An antibody Fv against ketosteroid isomerase

The Fv covered a surface of ketosteroid isomerase from Sphingomonadaceae made mostly of loops. It included a patch of aromatic and proline side chains, a histidine-bearing loop and the acidic C-terminal tail. All structures and binding effects were computed, and none was measured experimentally.

Target sequence: MKSARELSLASLDAVKSRQRELWLSLFADDAIVEDPVGQSPFDPAGKGHRGHEAIGRFYDMVVAQNTTFEYRIREWYACGNEVASAATFVISNAHATNQQVDLIIIHKANDEGKLTSLRAFWTFPSAD

Starting Fv: VH: EVQLVQSGAEVKKPGASVKVSCKASGYTFTSVGIHWVRQAPGQGLEWIGYIKPENGETTYRRKFQGRVTMTADTSTSTVYMELSSLRSEDTAVYYCARREAELYTYAFHYWGQGTLVTVSS VL: DVQVTQSPSSLSASVGDRVTITCRSSQSSNFPFAPWFNSWYLHKPGKAPQLLIYEASRRASGVPDRFSGSGSGTDFTLTISSLQPEDFATYYCQQGHDNQRTFGQGTKVEIK

Co-folded model of the target and the binder:
Amino acid sequence: MKSARELSLASLDAVKSRQRELWLSLFADDAIVEDPVGQSPFDPAGKGHRGHEAIGRFYDMVVAQNTTFEYRIREWYACGNEVASAATFVISNAHATNQQVDLIIIHKANDEGKLTSLRAFWTFPSAD
Amino acid sequence: EVQLVQSGAEVKKPGASVKVSCKASGYTFTSVGIHWVRQAPGQGLEWIGYIKPENGETTYRRKFQGRVTMTADTSTSTVYMELSSLRSEDTAVYYCARREAELYTYAFHYWGQGTLVTVSS
Amino acid sequence: DVQVTQSPSSLSASVGDRVTITCRSSQSSNFPFAPWFNSWYLHKPGKAPQLLIYEASRRASGVPDRFSGSGSGTDFTLTISSLQPEDFATYYCQQGHDNQRTFGQGTKVEIK
């Protein structure tokens, strides 16, 4: 069974390679993606994207818009079926070239080798 | 119903100060910041800055730094903008504005009625 | 600081005309999701500004379908598909950046 750490890397690699169906296949049917965690333009209600349909819409809205995506894991710790990673993303799209986002990501896995939770801790610039 | 109601028109001499109020109602006063925008005659809209009523945090456009002070009174749900060392170029209609609290955007959904400040010798 | 430039500065048009106003920011957002920071306002003398478009392309509540917005990066467009008598006004683009706001200089739409 893939560990939370292995699934975390598989998830990031699927995003980098822009493989939508591979990425979705890593998630359990009832998984939740919070990226970023809390209220944001990507999640106005701040309740997360639950299930493959909602997670797929998040992919199409955000991930699919990247021209390039690179990541570097600065530090990580795994406990049980979870991993917390300090990471840097480098994103290019129609609006930005090689813009860095520093964040913490927590991935949680189940006993069937699927992600049940992805929580990415970063924020949009203050709207106030 | 969200409302932002501003104080009345002011006439000032160069070198004086003006303090414009913006009374908020119809929502939780501390939930979003209040911004100030002005328009001088024949000119465009100009953002001045904002205050977060929750903690008093302010951000001012560089042009106004040192001349503007924004404060909030949570007991009256009122924000104040004070502009000092007035010049004739400060003659303008001054607006308070805020975003929709349910939308995480930079846009201003609600505006006060405006306060005309006239600076003349 | 970010500068926001609208084009044209003014135009004359007739009722029923299609009107296009452009907005250019002097720099793209340092944040990869810049379209979320662009909005458009209508302003008439003696009235408060009225929000038309936010997040580059979303119409504010109660704004007629003839108003549409588009754009990405540093370039954004407001389109009025069929100008109505109440649409003669000054239009402002707004860009948000680093917890600040910058308005364009305005585009005055006048009756021909």
């Amino acid at each position: 069974m893939k560990s939370a750490r292995e699934l975390s890397l598989a998830s990031l690699d699927a995003v980098k390679s822009r493989q939508r169906e591979l990425w979705l296949s890593l998630f359990a049917d009832d998984a939740i993606v919070e990226d970023p965690v809390g209220q944001s333009p990507f999640d106005p209600a701040g309740k997360g994207h639950r299930g493959h349909e909602a997670i797929g819409r998040f992919y199409d809205m955000v991930v699919a818009q990247n021209t390039t995506f690179e990541y570097r894991i600065r530090e990580w710790y795994a406990c049980g079926n979870e991993v917390a990673s300090a990471a840097t993303f480098v994103i290019s799209n129609a609006h930005a070239t090689n813009q860095q986002v520093d964040l913490i990501i927590i991935h949680k896995a189940n006993d069937e080798g699927k992600l049940t939770s992805l929580r990415a801790f970063w924020t949009f610039p203050s709207a106030d | 119903e969200v409302q932002l109601v501003q104080s009345g028109a002011e006439v000032k001499k160069p070198g004086a100060s003006v303090k414009v109020s913006c009374k908020a109602s119809g929502y939780t006063f501390t939930s979003v910041g209040i911004h100030w925008v002005r328009q001088a005659p024949g000119q465009g809209l100009e953002w001045i800055g904002y205050i977060k009523p929750e903690n008093g945090e302010t951000t001012y456009r560089r042009k106004f730094q040192g001349r503007v002070t924004m404060t909030a009174d949570t007991s009256t749900s009122t924000v104040y903008m004070e502009l000092s060392s007035l010049r004739s170029e400060d003659t303008a209609v001054y607006y308070c504005a805020r975003r929709e609290a349910e939308l995480y955007t930079y846009a201003f959904h609600y505006w006060g009625q405006g306060t005309l400040v006239t600076v003349s010798s | 600081d970010v500068q926001v430039t609208q084009s044209p500065s003014s135009l004359s048009a007739s009722v029923g005309d299609r009107v296009t106003i452009t907005c250019r920011s002097s720099q793209s957002s340092n944040f990869p999701f810049a379209p979320w920071f662009n909005s458009w306002y209508l302003h008439k003398p003696g009235k408060a500004p009225q929000l038309l478009i936010y997040e580059a392309s979303r119409r504010a509540s109660g704004v007629p379908d003839r108003f549409s917005g588009s754009g990405s990066g540093t370039d954004f467009t407001l389109t009025i598909s069929s100008l109505q008598p109440e649409d003669f006004a000054t239009y402002y683009c707004q860009q948000g950046h680093d917890n600040q706001r910058t308005f364009g200089q305005g585009t005055k739409v006048e009756i021909k």

HC and LC mark the antibody's heavy and light chains, numbered sequentially, and unprefixed residues belong to the target. Initially, LC F31, LC F33 and LC W36 in CDR-L1 together covered P41, F42, W122 and F124, while LC P35 lay against H95. In CDR-H3, HC Y104 and HC Y106 met the tail, and HC R99 formed a salt bridge with D128. This design was the first reference, the running best on which each trial was built.

Trial 1, LC F31W + LC R101V, gave a predicted loss. It enlarged a ring lying against W122, F124 and P125, and removed a CDR-L3 arginine that hydrogen-bonded to the A127 backbone. The variant could not be placed reliably, so its contacts were unknown.

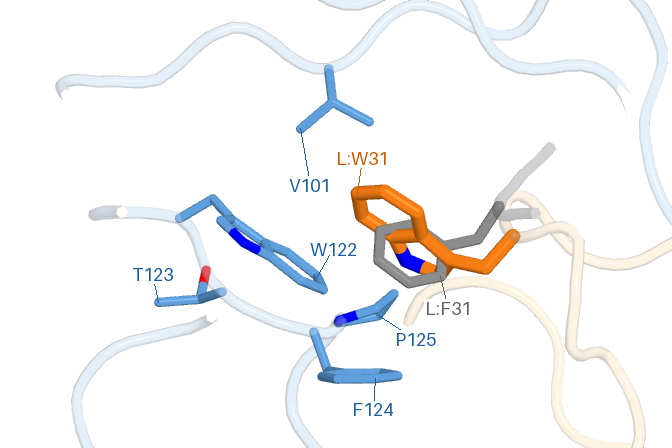
LC F31W is overlaid on the reference pose near W122, F124 and P125, with the old side chain gray, the new one orange and target residues blue. The close-ups each come from a single predicted structure, whose polar contacts are dashed; only those that persist from model to model count as bonds in the text.

Trial 2, HC V32Y + LC P32R, ranked worse. The CDR-H1 valine had only grazed D128, whereas the proline's backbone had bonded to N93. Losing proline may have loosened CDR-L1, but no dependable pose emerged to support this.

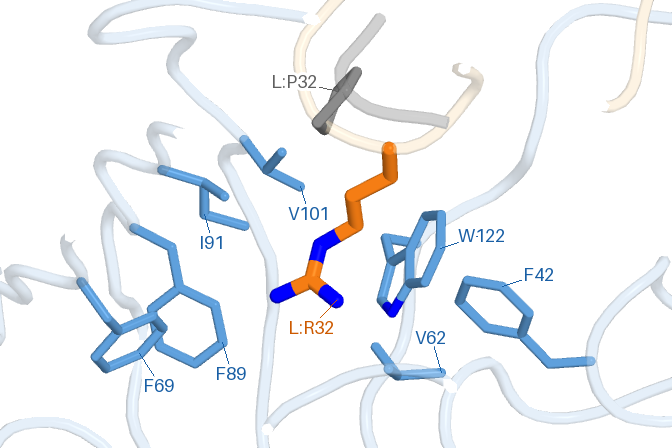
LC P32R is overlaid on the reference pose near F42, I91 and W122.

In trial 3, HC Y104S + LC N99Q lowered predicted affinity. Serine replaced a ring spanning S40, P41, F124 and A127, while the CDR-L3 asparagine had scarcely met the tail. The new binding geometry was uncertain.

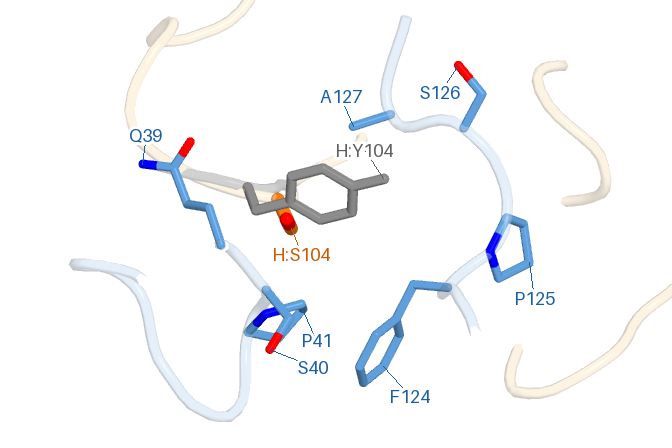
HC Y104S is superimposed on the reference pose beside S40, P41 and A127.

Trial 4, HC Y104A + LC P35H, left the ranking about unchanged, and the reference stayed. Alanine kept only the S40 contact, and histidine lay against H95 as proline had. Either the tyrosine ring was dispensable here or the histidine offset its loss.

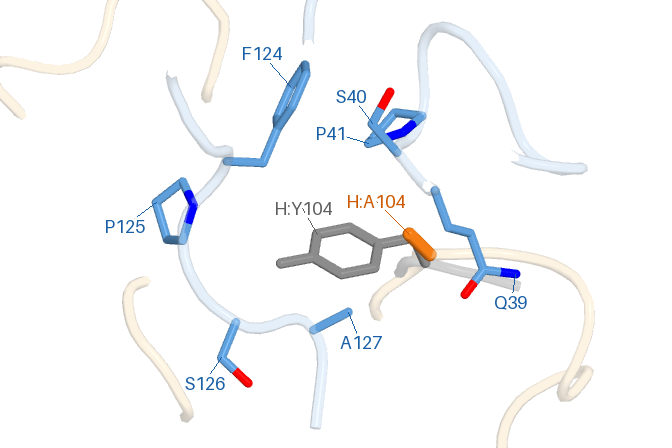
HC Y104A is shown with S40, P41, F124 and A127.

Trial 5, HC R99K + LC R101T, came out behind in the prediction. It replaced the arginines holding D128 and the A127 backbone. Lysine keeps the charge but lacks arginine's broad hydrogen-bonding group, although without a trustworthy pose the cause remained open.

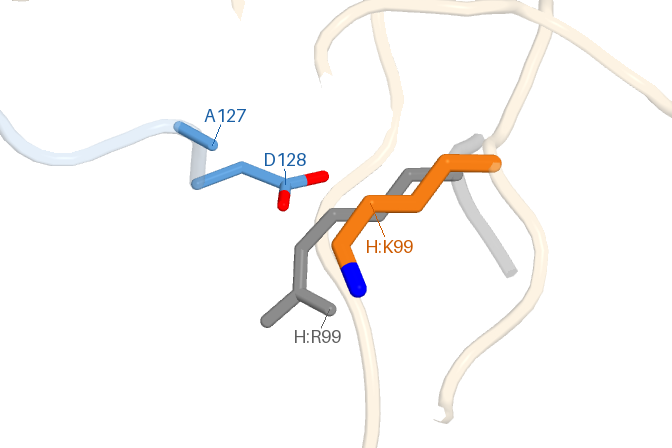
HC R99K is laid onto the reference pose beside A127 and D128.

Trial 6, LC F33Y + LC W36F, produced a large predicted gain and became the reference. LC Y33 kept F42, W122 and F124 but left V62, while the smaller LC F36 retained P41 and F42 and added F124. HC Y104 exchanged F124 for Q39, P44 and a hydrogen bond to the A127 backbone, and HC Y106 released S126. The new rings may have fitted the aromatic patch better together, but their contributions were not separated.

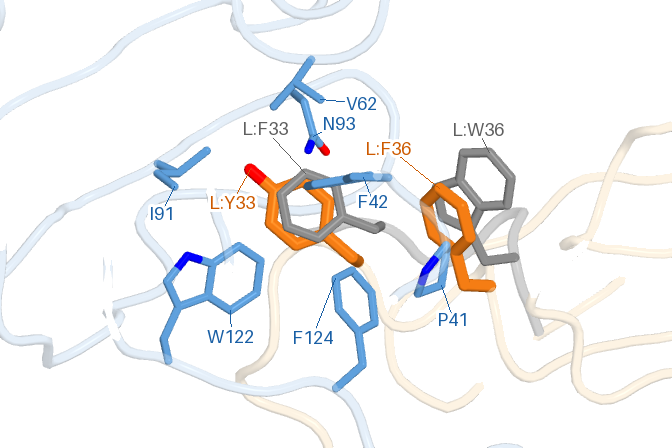
LC F33Y + LC W36F is shown with P41, F42, W122 and F124.

With HC H35F + LC F36V in trial 7, the modelled interface deteriorated sharply. Valine lost the packing on P41, F42 and F124, probably being too short to replace a ring. In CDR-H1, a histidine that had brushed A127 became a phenylalanine against D128, an unpromising partner for a carboxylate.

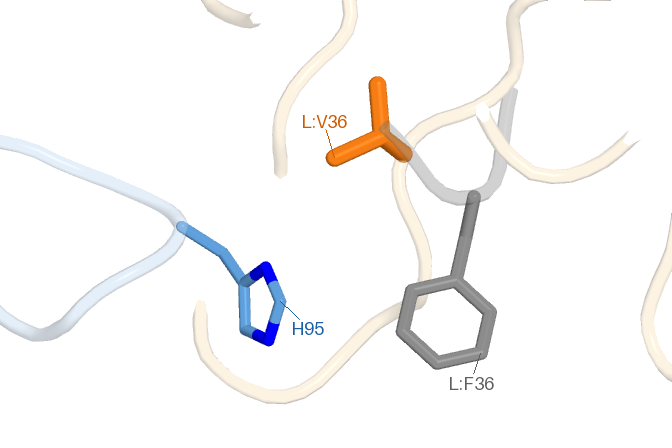
LC F36V appears near H95, with the old binder laid onto the new pose.

Trial 8, HC Y106R + LC F31I, ranked far worse. Arginine kept A127 and bonded to the S126 backbone, but gave up the tyrosine's packing and hydrogen bond at P125. Isoleucine lost W122 and F124, suggesting that hydrophobicity alone could not replace a flat ring.

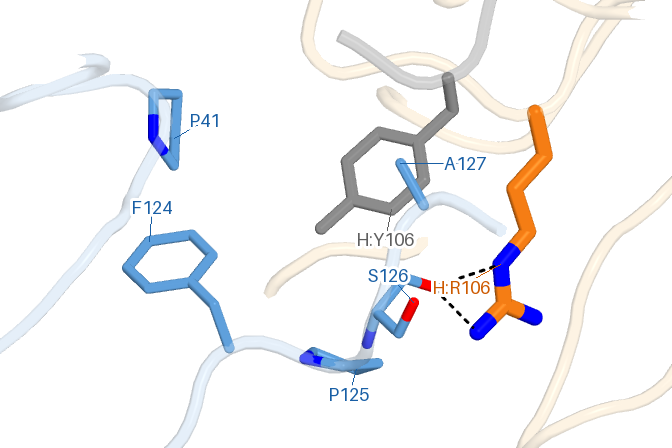
HC Y106R is shown beside P125, S126 and A127.

Predicted affinity was much lower in trial 9, HC E57K + LC Y33F. The CDR-H2 position made no lasting contact before or after, yet the D128 salt bridge passed from HC R99 to HC K52. LC F33 regained V62, while HC Y104 lost Q39 and P44. Either the missing hydroxyl or the charge reversal could have caused the loss.

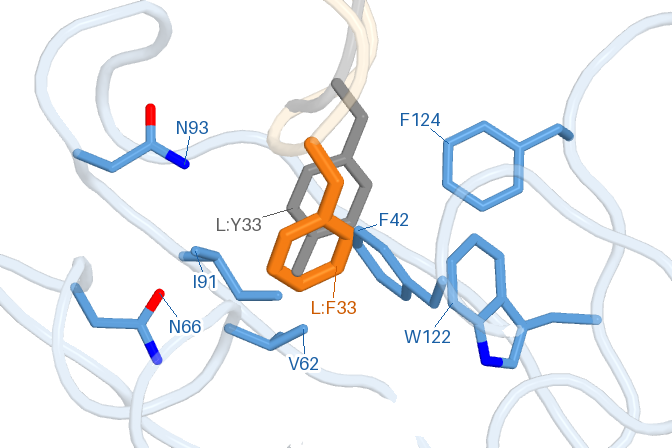
LC Y33F appears among F42, V62, W122 and F124.

Trial 10, HC E54K + LC P35Y, came out ahead in the prediction, and both mutations were carried forward. Tyrosine took over proline's packing on H95, and LC Y33 gained I91. An aromatic face may suit the histidine ring. Neither residue at HC position 54 in CDR-H2 steadily touched the target, though positive charge might favor the acidic tail from a distance.

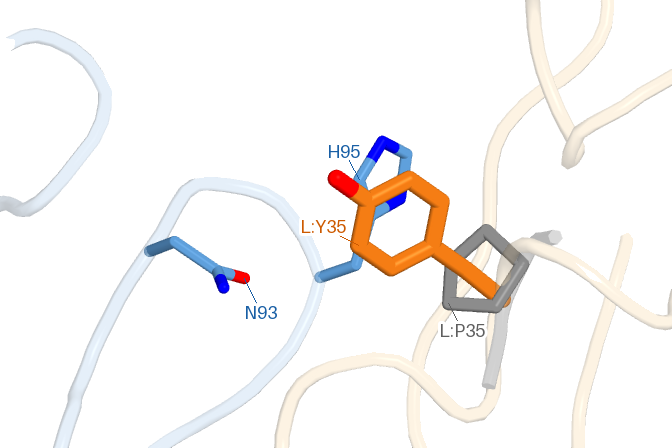
LC P35Y is shown with N93 and H95.

Trial 11, LC F31N + LC N99G, brought a large predicted loss. The new asparagine only skimmed W122 and F124, where phenylalanine had packed, while LC position 99 remained marginal to the tail. Placing a small polar group against the aromatic patch was the likelier cost.

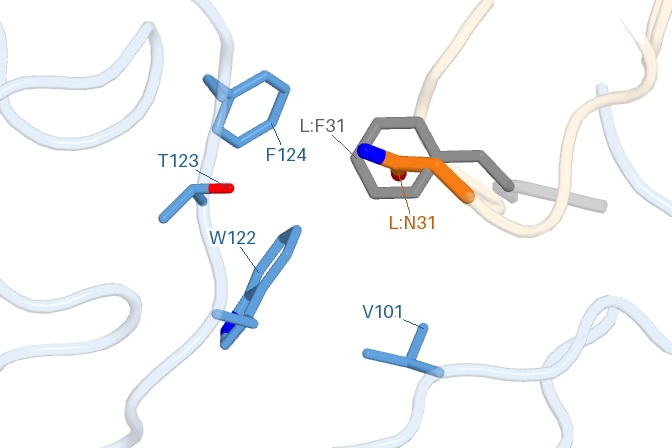
LC F31N appears beside V101, W122 and F124.

In trial 12, LC D98N + LC R101E ranked far worse. LC position 98 in CDR-L3 touched the tail lightly in both forms, but glutamate lost the arginine's bond to the A127 backbone. HC Y104 also released A127, and HC Y106 its packing on P125. Glutamate cannot donate that hydrogen bond and may have repelled the tail.

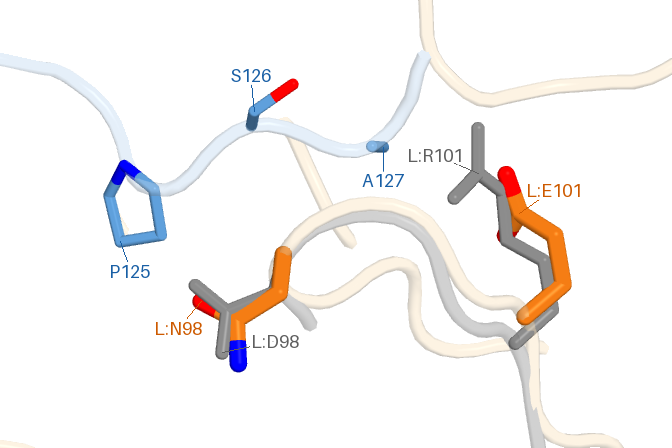
LC D98N + LC R101E is shown with P125, S126 and A127.

Trial 13, LC R58K + LC N99G, lowered predicted affinity. LC position 58 in CDR-L2 stayed off the target, and glycine gave up only a glancing contact with D128. Hydrogen bonds from HC Y50 and HC Y104 to the tail backbone disappeared, which the local contacts did not explain.

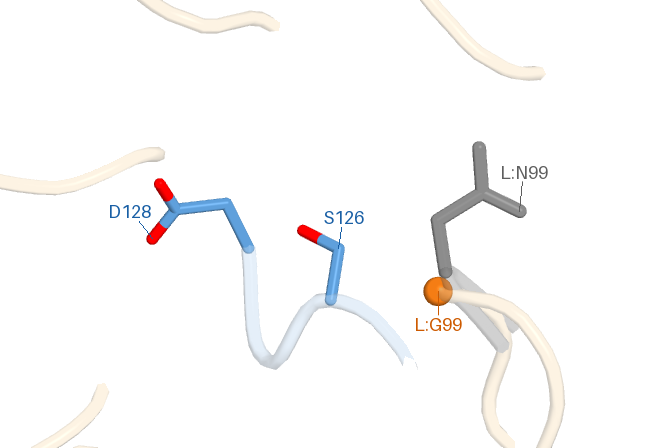
LC N99G appears near S126 and D128.

Trial 14, HC R99E + LC F31L, fell far behind in the prediction. It made the salt-bridge partner of D128 acidic and removed the ring against W122 and F124. Repulsion and poorer packing were plausible, but the variant's placement was too uncertain to tell.

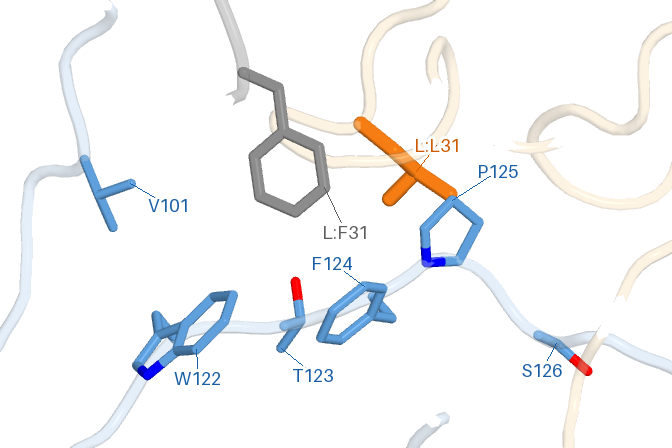
LC F31L is overlaid on the reference pose near V101, W122 and F124.

The mutations of trial 15, HC Y104K + LC F36W, made the modelled interface deteriorate greatly. Lysine lost the tyrosine's packing on Q39, S40, P41, P44 and A127, along with its backbone hydrogen bond. Tryptophan reached the same residues as phenylalanine, although its bulk may also have contributed.

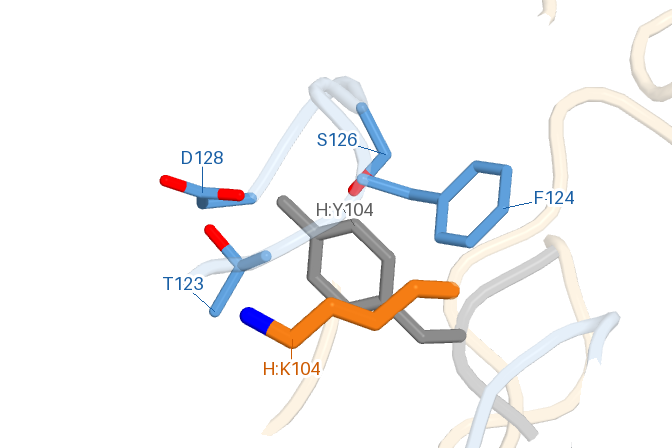
HC Y104K appears near F124, S126 and D128, with the old binder laid onto the new pose.

Trial 16, LC A56L + LC R58K, ranked better and became the reference. In CDR-L2, leucine packed against H95, which alanine had hardly reached, while LC position 58 again made no steady contact. LC S72 left H95, but LC S29 and LC N30 gained hydrogen bonds to Q99 and Q100 on a target strand. Leucine's reach seemed the likelier cause, though it was never tested alone.

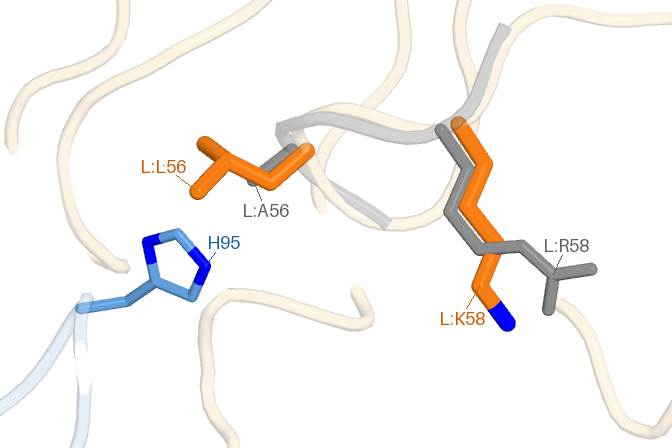
LC A56L + LC R58K is shown with H95.

Trial 17, HC Y104R + LC Y35G, gave a large predicted loss. Arginine merely brushed a surface that tyrosine had covered, glycine abandoned H95, and LC N30 lost its hold on Q100. Glycine's flexibility may have unsettled CDR-L1, adding to the cost of the lost packing.

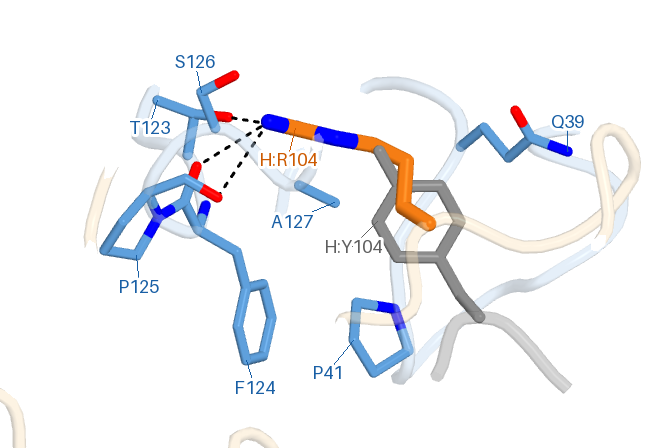
HC Y104R appears with Q39, P41, S126 and A127.

The best design came from trial 16 and ranked far better than the start, with a confidently predicted interface. It carried HC E54K + LC F33Y + LC P35Y + LC W36F + LC A56L + LC R58K.

Final Fv: VH: EVQLVQSGAEVKKPGASVKVSCKASGYTFTSVGIHWVRQAPGQGLEWIGYIKPKNGETTYRRKFQGRVTMTADTSTSTVYMELSSLRSEDTAVYYCARREAELYTYAFHYWGQGTLVTVSS VL: DVQVTQSPSSLSASVGDRVTITCRSSQSSNFPYAYFFNSWYLHKPGKAPQLLIYELSKRASGVPDRFSGSGSGTDFTLTISSLQPEDFATYYCQQGHDNQRTFGQGTKVEIK

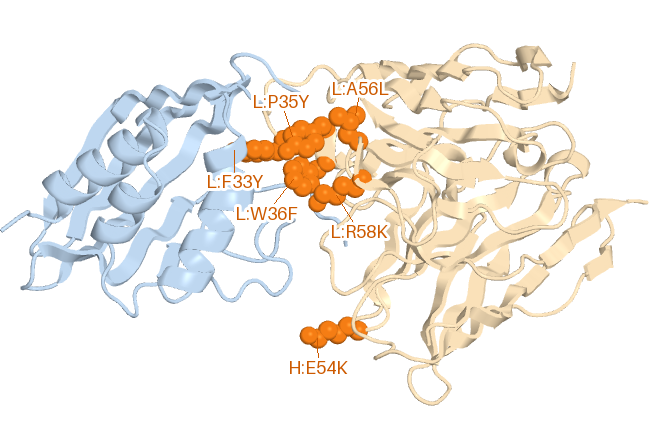
The final complex shows the target in pale blue, the binder in pale orange and side chains that differ from the start as orange spheres.

Although paired mutations left individual assignments tentative, the predictions favored aromatic rings over P41, F42, W122 and F124, specifically LC F31, LC Y33 and LC F36. Around H95 they favored substantial packing side chains, LC Y35 and LC L56. At the tail they favored HC R99 for the charge of D128, with LC R101, HC Y104 and HC Y106 donating hydrogen bonds to the backbone. HC Y104 also covered the loop around P41, although alanine was tolerated there in one early pairing. The predictions disfavored designs that replaced either tail-binding arginine, especially with glutamate, put long positive side chains in place of those CDR-H3 tyrosines, enlarged LC F31, or stripped the aromatic rings from CDR-L1.